The starting design is a 66-residue helical minibinder set against 4-carboxymuconolactone decarboxylase from Actinomycetes.

Target sequence: MTKRLDKGKHWFNEVYGEGKADGLIEMQTGLAQDLARFGVEFNFGDIYSRPGLTLAQRELLTLASLVTIGGLEAQLRGHTRGAIRVGCTPTEIIETVIHTVQYSGFPKALNAIRVVTDQLVELGIEIPPALGPDDD

Starting binder: SLRAAAKELLRRAQEQGNADIVAEAIQLYFSAEDLEEDGLDDSSPRGQYIRARIQRLMDELRAERQ

Predicted starting complex, target first:
């Protein structure tokens, strides 16, 4: 029995749903299962478990990081789904992408917003309406 | 089933060494599991969306072989 792995699976499943950590590891080929296990243990067991931020706050920070890195579309989709599961609103998720423009620029945010909104639509979630120009 | 289709996408992506599609296939497998947990089937709008994504990625793998 490994306490580190059990803790990692607990927090991974809190974000993604029951059985998902086992599924992630099982779907990898051979030694790549160890890499998936390290991610479950470290990212979720060691970091996501820390009490200083809620899971919802952590998902928004993770989304912002992925937007800034760029090119990690599958991870954006997964964490969009995780963010909804842990209580983030669609508005909060979209505002997080918008917020990154300030330091990461429009191209990365435009690429990310397409993936994020696609994932929300896949979940059956209506995209919040535009606020439009400020005319008040 | 959509889970089985996502697993086949995963297998083909691994076989061709396409890491981006491997990552996408894993997410599609999770999406298919969530669809089932929510009591929906392949004919639902969500199910049709997932199927379309799987098919597009399978087509992409097929094109890479050429």
């Amino acid at each position: 029995m490994t306490k580190r792995l059990d803790k990692g699976k607990h927090w991974f499943n809190e974000v993604y749903g029951e059985g998902k950590a086992d599924g992630l590891i099982e779907m990898q080929t051979g030694l790549a299962q160890d890499l998936a296990r390290f991610g479950v243990e470290f990212n979720f067991g060691d970091i996501y478990s820390r009490p200083g931020l809620t899971l919802a706050q952590r998902e928004l920070l993770t989304l912002a990081s992925l937007v800034t890195i760029g090119g990690l579309e599958a991870q954006l989709r997964g964490h969009t789904r995780g963010a909804i599961r842990v209580g983030c609103t669609p508005t909060e998720i979209i505002e997080t992408v918008i917020h990154t423009v300030q330091y990461s620029g429009f191209p990365k945010a435009l690429n990310a917003i397409r993936v994020v909104t696609d994932q929300l639509v896949e979940l059956g979630i209506e995209i919040p309406p535009a606020l439009g120009p400020d005319d008040d | 089933s959509l889970r089985a289709a996502a697993k086949e996408l995963l297998r083909r992506a691994q076989e061709q060494g396409n890491a981006d599609i491997v990552a996408e296939a894993i997410q599609l497998y999770f999406s298919a599991e969530d669809l089932e947990e929510d009591g929906l089937d392949d004919s639902s709008p969500r199910g049709q969306y997932i199927r379309a994504r799987i098919q597009r990625l399978m087509d992409e793998l097929r094109a890479e072989r050429q």

The binder's second helix supplies much of the interface, reaching target Lys20 and Met27 on one side and Ala74, Arg77 and Arg81 on the other. Its first helix meets target Met27 and Thr29, while its third lies around target Glu122. Every structure and outcome here is computed, and none is measured in the lab.

## F30W and Y49H

Problem. Binder Phe30 rests against target Lys20, Gly23, Leu24 and Met27. Binder Tyr49 hydrogen-bonds to target Asp118 and touches Val121 and Glu122. How would predicted binding shift with F30W and Y49H?

Solution. It would probably strengthen, and this design becomes the running best. Trp30 reaches target Phe12, Tyr16 and Arg81 while keeping Lys20, and His49 retains the bond to Asp118. The larger ring may suit those aromatic neighbours, though neither swap is tested alone.

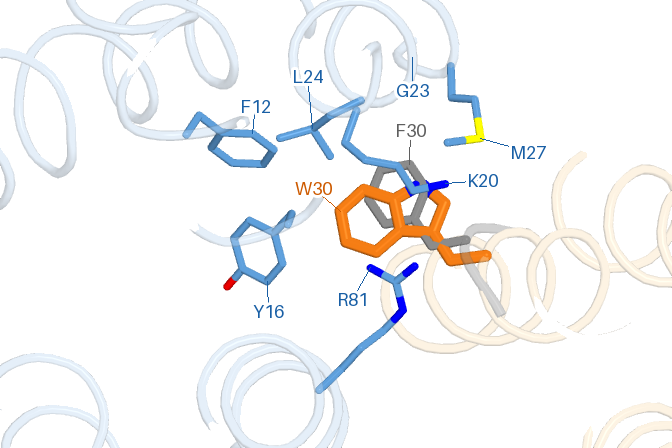
F30W, with the old side chain gray, the new one orange, and target residues including Phe12, Tyr16 and Arg81 blue. Only one of the repeated predictions is pictured each time, with dashes for its possible hydrogen bonds; the text follows the consensus of the predictions, so the two can differ.

## E24Q and H49Y

Problem. Binder Glu24 forms a salt bridge with target Arg77, and binder His49 bonds to target Asp118. Rank E24Q with H49Y against the running best: which is predicted to bind more strongly?

Solution. The running best, by far. The variant cannot be placed reliably, so no contacts explain the drop.

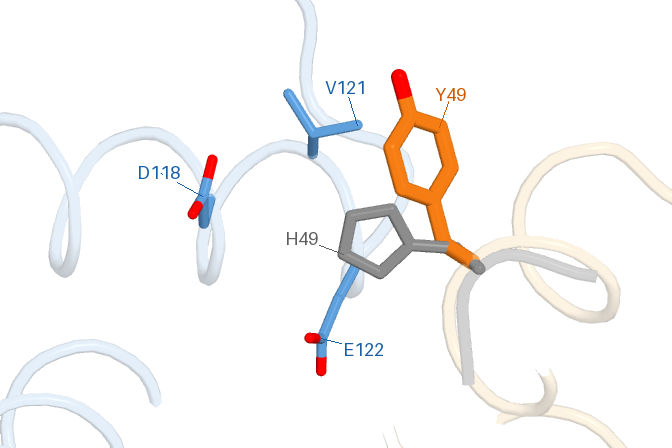
H49Y beside target Asp118, Val121 and Glu122.

## A23Q and Q27N

Problem. Binder Ala23 grazes target Ala74 and Gln75, while binder Gln27 touches Ala74 and bonds to the target's Gly78 backbone. Does the A23Q, Q27N variant hold on more tightly?

Solution. Seemingly not; its predicted grip stays similar, and neither swap is kept. Gln23 remains peripheral and Asn27 bonds to the Ala74 backbone, perhaps an even trade.

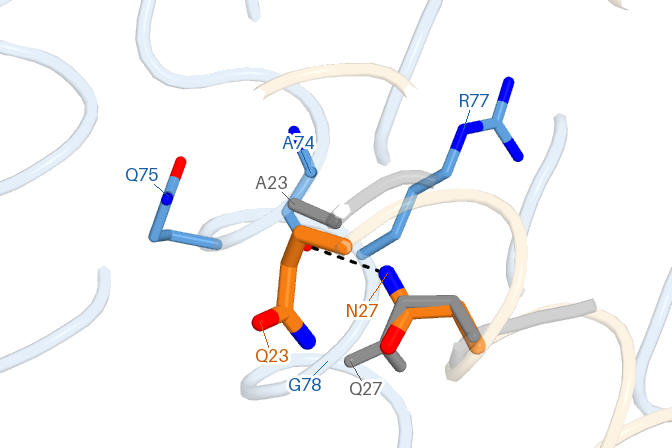
Q27N and A23Q near target Ala74, Gln75 and Gly78.

## E24W, W30T and I50P

Problem. Binder Glu24 pairs with target Arg77, Trp30 meets target Phe12 and Tyr16, and Ile50 leans on target Glu122. How would predicted binding shift with E24W, W30T and I50P?

Solution. It would likely weaken greatly, and no dependable placement emerges. Losing the large ring or putting proline into a helix could each contribute.

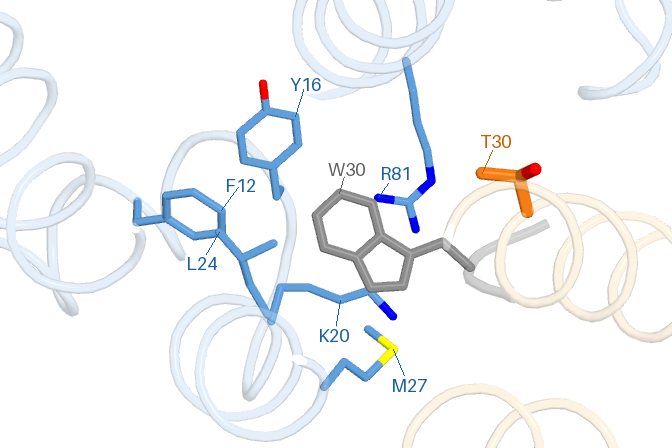
W30T, laid onto the earlier design's pose, near target Phe12, Tyr16 and Lys20.

## Q14N and Q27N

Problem. Binder Gln14 bonds to target Thr29 and the Met27 backbone, and binder Gln27 to the target's Gly78 backbone. Rank Q14N with Q27N against the running best: which is predicted to bind more strongly?

Solution. The variant appears stronger and becomes the running best. Asn14 keeps both bonds and nestles against Thr29, while Asn27 bonds to target Arg81 and Gln119. The shorter amides may fit better together, since Q27N brought no gain alongside A23Q.

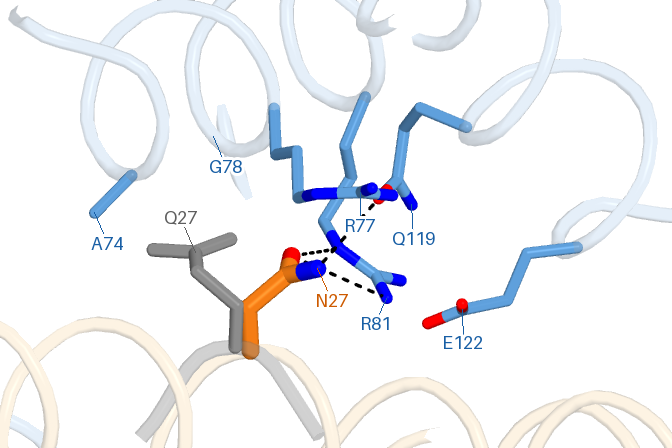
Q27N among target Ala74, Gly78, Arg81 and Gln119.

## N14E and A23L

Problem. Binder Asn14 bonds to target Met27 and Thr29, and binder Ala23 hardly reaches target Ala74. Does the N14E, A23L variant hold on more tightly?

Solution. Seemingly not; its predicted grip is similar, so the running best stands. Glu14 keeps only the Thr29 bond, while Leu23 settles against Ala74. A small loss may offset a small gain.

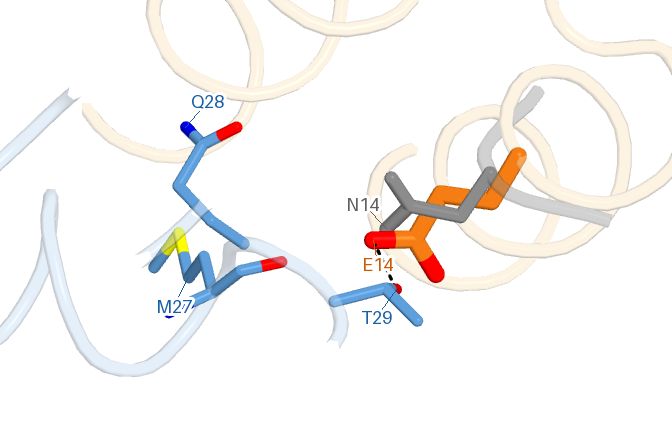
N14E beside target Met27, Gln28 and Thr29.

## N27W and R46E

Problem. Binder Asn27 bonds to target Arg81 and Gln119, and binder Arg46 to the target's Glu122 backbone. How would predicted binding shift with N27W and R46E?

Solution. It would likely weaken sharply. Trp27 trades those bonds for contact with target Tyr16, Ala74 and Gly78, and Glu46 touches only target Gly124. Added bulk seems a poor substitute for the lost polar links.

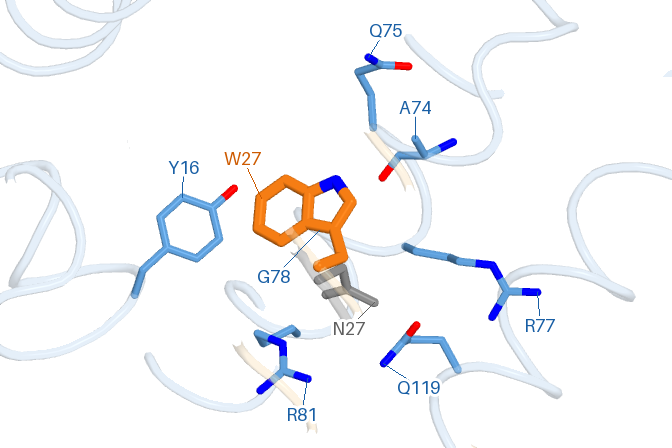
N27W among target Tyr16, Ala74, Arg81 and Gln119.

## W30M and S31E

Problem. Binder Trp30 lies against target Phe12, Tyr16, Lys20 and Arg81, and binder Ser31 bonds to target Arg81 and Glu122. Which is predicted to bind more strongly, W30M with S31E or the running best?

Solution. The running best, by a wide margin. The binder shifts and Met30 misses Arg81. Glu31 pairs with that arginine but sits near Glu122, where like charges probably repel.

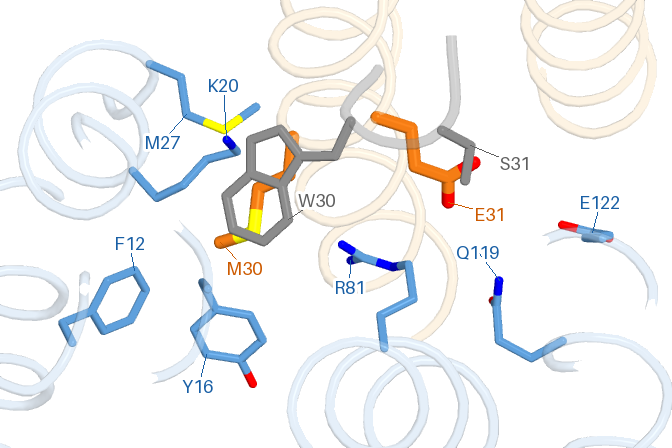
W30M and S31E near target Phe12, Tyr16, Arg81 and Glu122.

## D20M and I26Y

Problem. Binder Asp20 skims target Ala74, and binder Ile26 sits against target Leu24 and Met27. Does the D20M, I26Y variant hold on more tightly?

Solution. Seemingly not; its predicted grip loosens greatly. Met20 finds no lasting partner. Tyr26 adds target Gly23 and a bond to the Leu24 backbone, but binder Asn14 loses its hydrogen bonds. The larger ring may disturb the fit nearby.

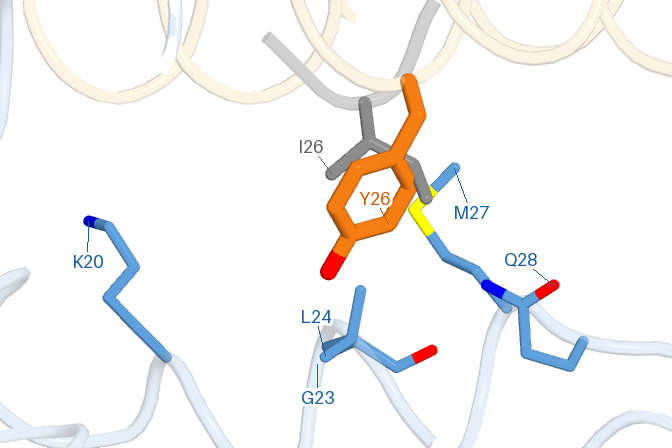
I26Y beside target Gly23, Leu24 and Met27.

## N14D, V22S and R53K

Problem. Binder Asn14 bonds to target Met27 and Thr29, Val22 grazes target Gln28, and Arg53 rests on target Arg77 while pairing with Glu122. How would predicted binding shift with N14D, V22S and R53K?

Solution. It would likely fall steeply. Lys53 pairs with target Asp118 and Glu122, but Asp14 scarcely makes contact and Ser22 has no steady partner. The extra salt bridge apparently cannot repay the lost contacts.

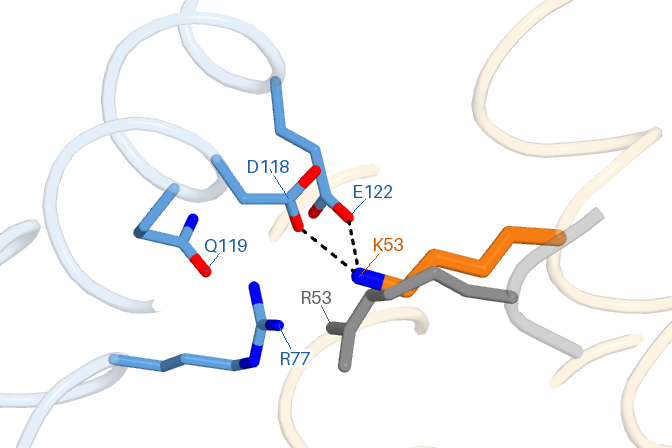
R53K among target Arg77, Asp118 and Glu122.

## Y29I and R46P

Problem. Binder Tyr29 touches target Met27, and binder Arg46 meets the target's Glu122 backbone, Leu123 and Gly124. Rank Y29I with R46P against the running best: which is predicted to bind more strongly?

Solution. The running best does. Ile29 still touches Met27, but Pro46 makes only glancing contact. Proline cannot donate arginine's hydrogen bond, which may explain part of the decline.

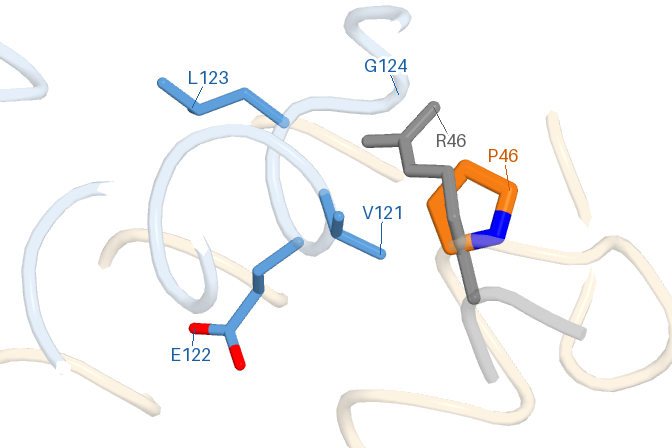
R46P near target Glu122, Leu123 and Gly124.

## N27D and D34Y

Problem. Binder Asn27 bonds to target Arg81 and Gln119, and binder Asp34 forms a salt bridge with the same arginine. Does the N27D, D34Y variant hold on more tightly?

Solution. Seemingly not; its predicted grip is far looser. Asp27 pairs with Arg81 but drops Gln119, and Tyr34 bonds to the target's Tyr16 backbone. Binder Leu10 and Asn14 lose contacts, suggesting that the cost spreads to the first helix.

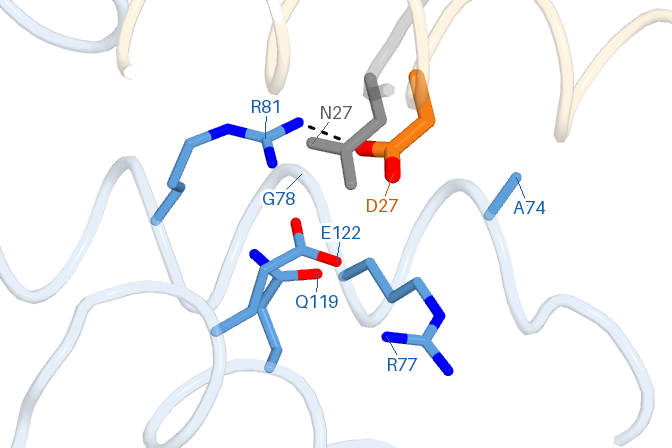
N27D among target Arg77, Arg81 and Gln119.

## D20N, R46E and I50M

Problem. Binder Asp20 skims target Ala74, while binder Arg46 and Ile50 both meet target Glu122. How would predicted binding shift with D20N, R46E and I50M?

Solution. It would likely weaken greatly. Asn20 has no stable contact, and although Glu46 and Met50 touch Glu122, the bond to its backbone is gone. Placing an acid against this glutamate is a plausible liability.

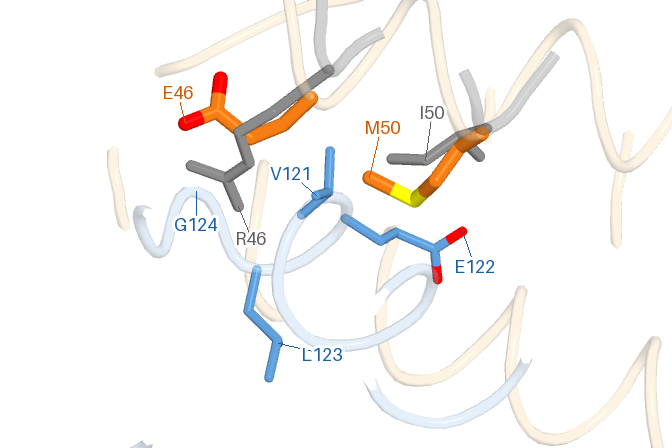
R46E and I50M beside target Glu122, Leu123 and Gly124.

## E24Q and N27D

Problem. Binder Glu24 pairs with target Arg77 close to Glu73, and binder Asn27 bonds to target Arg81 and Gln119. Which is predicted to bind more strongly, E24Q with N27D or the running best?

Solution. The running best, by far. Gln24 bonds to Glu73, while Asp27 again pairs with Arg81 and loses Gln119. Both Asp27 designs fare badly, hinting that the amide, which can donate hydrogen bonds as well as accept them, matters more than charge.

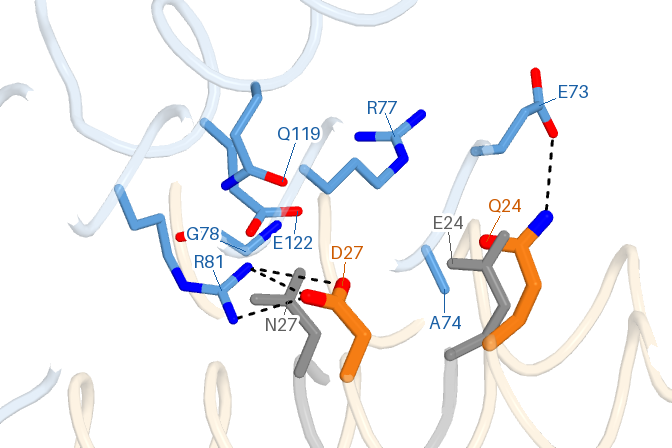
N27D and E24Q near target Glu73, Arg77, Arg81 and Gln119.

## L10Y, E24I and H49L

Problem. Binder Leu10 touches target Met27, Glu24 pairs with target Arg77, and His49 bonds to target Asp118. Does the L10Y, E24I, H49L variant hold on more tightly?

Solution. Seemingly not; its predicted grip loosens drastically, and its position is uncertain. Isoleucine and leucine cannot make those polar links, but the cause remains unresolved.

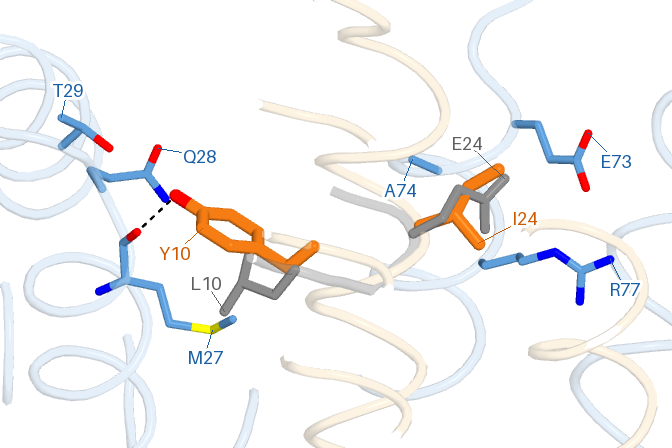
E24I and L10Y with target Met27, Glu73, Ala74 and Arg77.

## S31K, D34F and H49K

Problem. Binder Ser31 and Asp34 both engage target Arg81, and binder His49 bonds to target Asp118. How would predicted binding shift with S31K, D34F and H49K?

Solution. It would likely weaken severely, with no trustworthy arrangement to inspect. Adding a positive charge near Arg81 while removing its acidic partner is one possible cause.

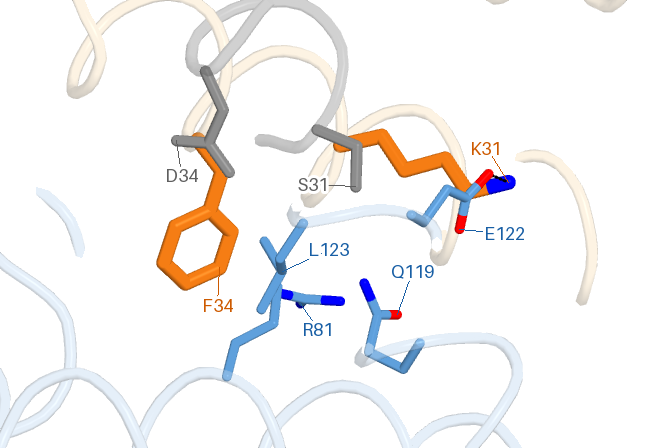
D34F and S31K near target Arg81, Gln119 and Glu122.

## Y29S and W30H

Problem. Binder Tyr29 touches target Met27, and binder Trp30 spans target Phe12, Tyr16, Lys20 and Arg81. Rank Y29S with W30H against the running best: which is predicted to bind more strongly?

Solution. The running best, by a large margin. Ser29 hardly reaches Met27, and His30 loses Phe12 and Tyr16. The smaller side chains probably bury too little nonpolar surface.

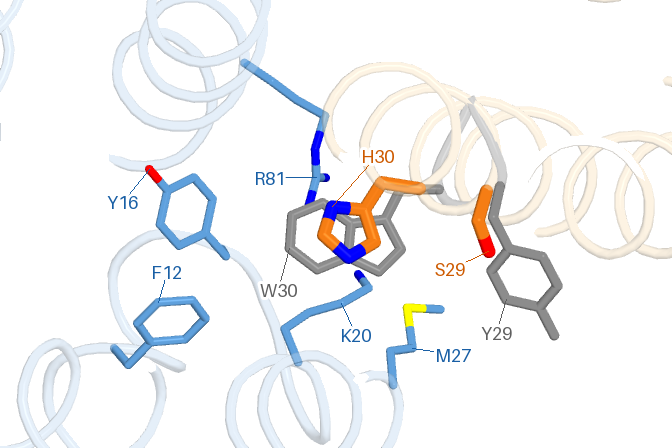
W30H and Y29S near target Phe12, Tyr16 and Met27.

## N27S and L28K

Problem. Binder Asn27 bonds to target Arg81 and Gln119, while binder Leu28 only brushes target Glu122. Does the N27S, L28K variant hold on more tightly?

Solution. Seemingly not; its predicted grip is much weaker. Serine may be too short to reach both partners, but without a reliable placement this is conjecture.

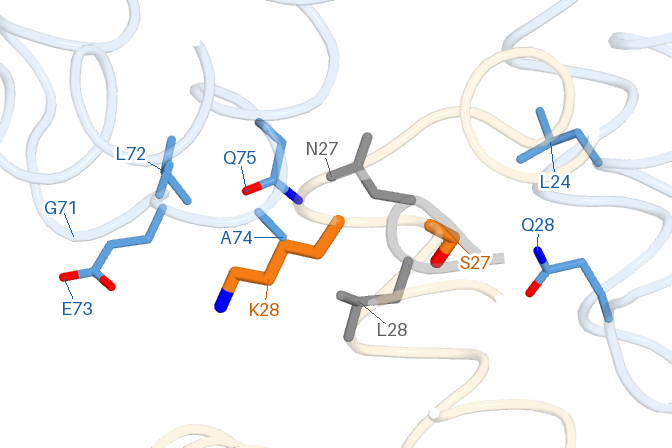
N27S and L28K, laid onto the earlier design's pose, with target Leu24, Gln28, Glu73 and Ala74.

## D20E, A23L and E24Q

Problem. Binder Asp20 and Ala23 graze target Ala74, and binder Glu24 pairs with target Arg77 close to Glu73. How would predicted binding shift with D20E, A23L and E24Q?

Solution. It would probably strengthen, and all three swaps are kept. Glu20, Leu23 and Gln24 gather against Ala74, with Glu20 bonding to its backbone despite the like charge of Glu73 nearby. Closer packing may outweigh the lost salt bridge. A23L and E24Q each appear in earlier designs that bring no gain, so the credit belongs to the combination.

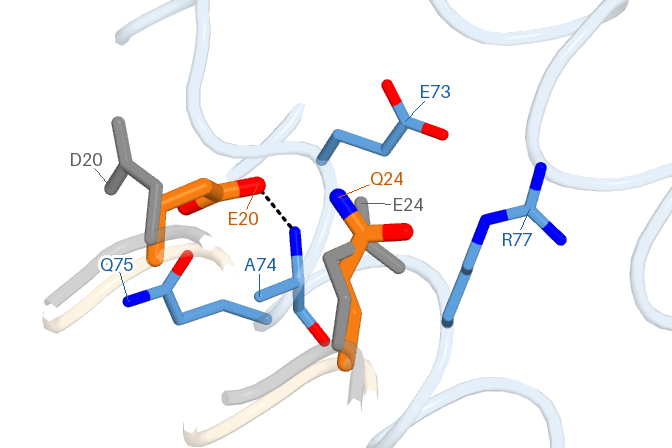
E24Q and D20E beside target Glu73, Ala74 and Arg77.

## What the target wants

The overall best is this last design, predicted to bind far better than the start. It carries Q14N, D20E, A23L, E24Q, Q27N, F30W and Y49H.

Final binder: SLRAAAKELLRRANEQGNAEIVLQAINLYWSAEDLEEDGLDDSSPRGQHIRARIQRLMDELRAERQ

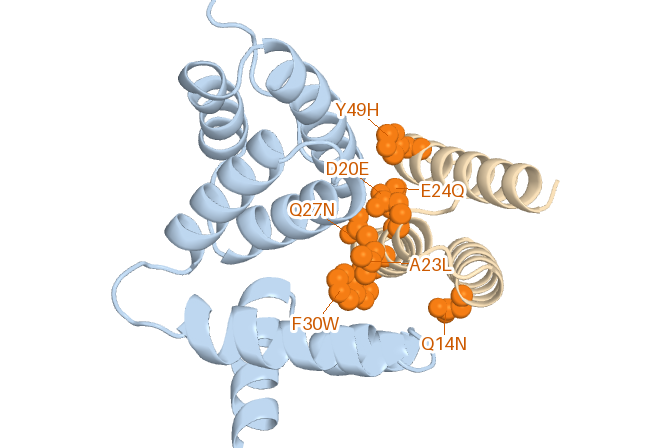
The whole final complex, with the target pale blue, the binder pale orange, and side chains that differ from the start as orange spheres.

The predictions favor an interface centred on the binder's second helix. Position 30 takes a large aromatic against target Phe12 and Tyr16, and position 27 a short, neutral amide between target Arg81 and Gln119. The binder's small Ser31 and acidic Asp34 also engage that arginine.

On either side, they favor close packing: binder Leu10, Ile26 and Tyr29 around target Met27, with binder Asn14 bonding to its backbone, and binder Glu20, Leu23 and Gln24 around target Ala74. On the third helix, they favor Arg46, Ile50 and Arg53 around target Glu122, and a hydrogen-bonding ring, His49, facing target Asp118.

They disfavor designs that shrink binder Trp30, replace Asn27 with aspartate, serine or tryptophan, put acids near target Glu122, or bring proline into the third helix. Because the swaps always come in groups, each preference is an inference, and a new salt bridge is worth judging by the contacts lost along with it.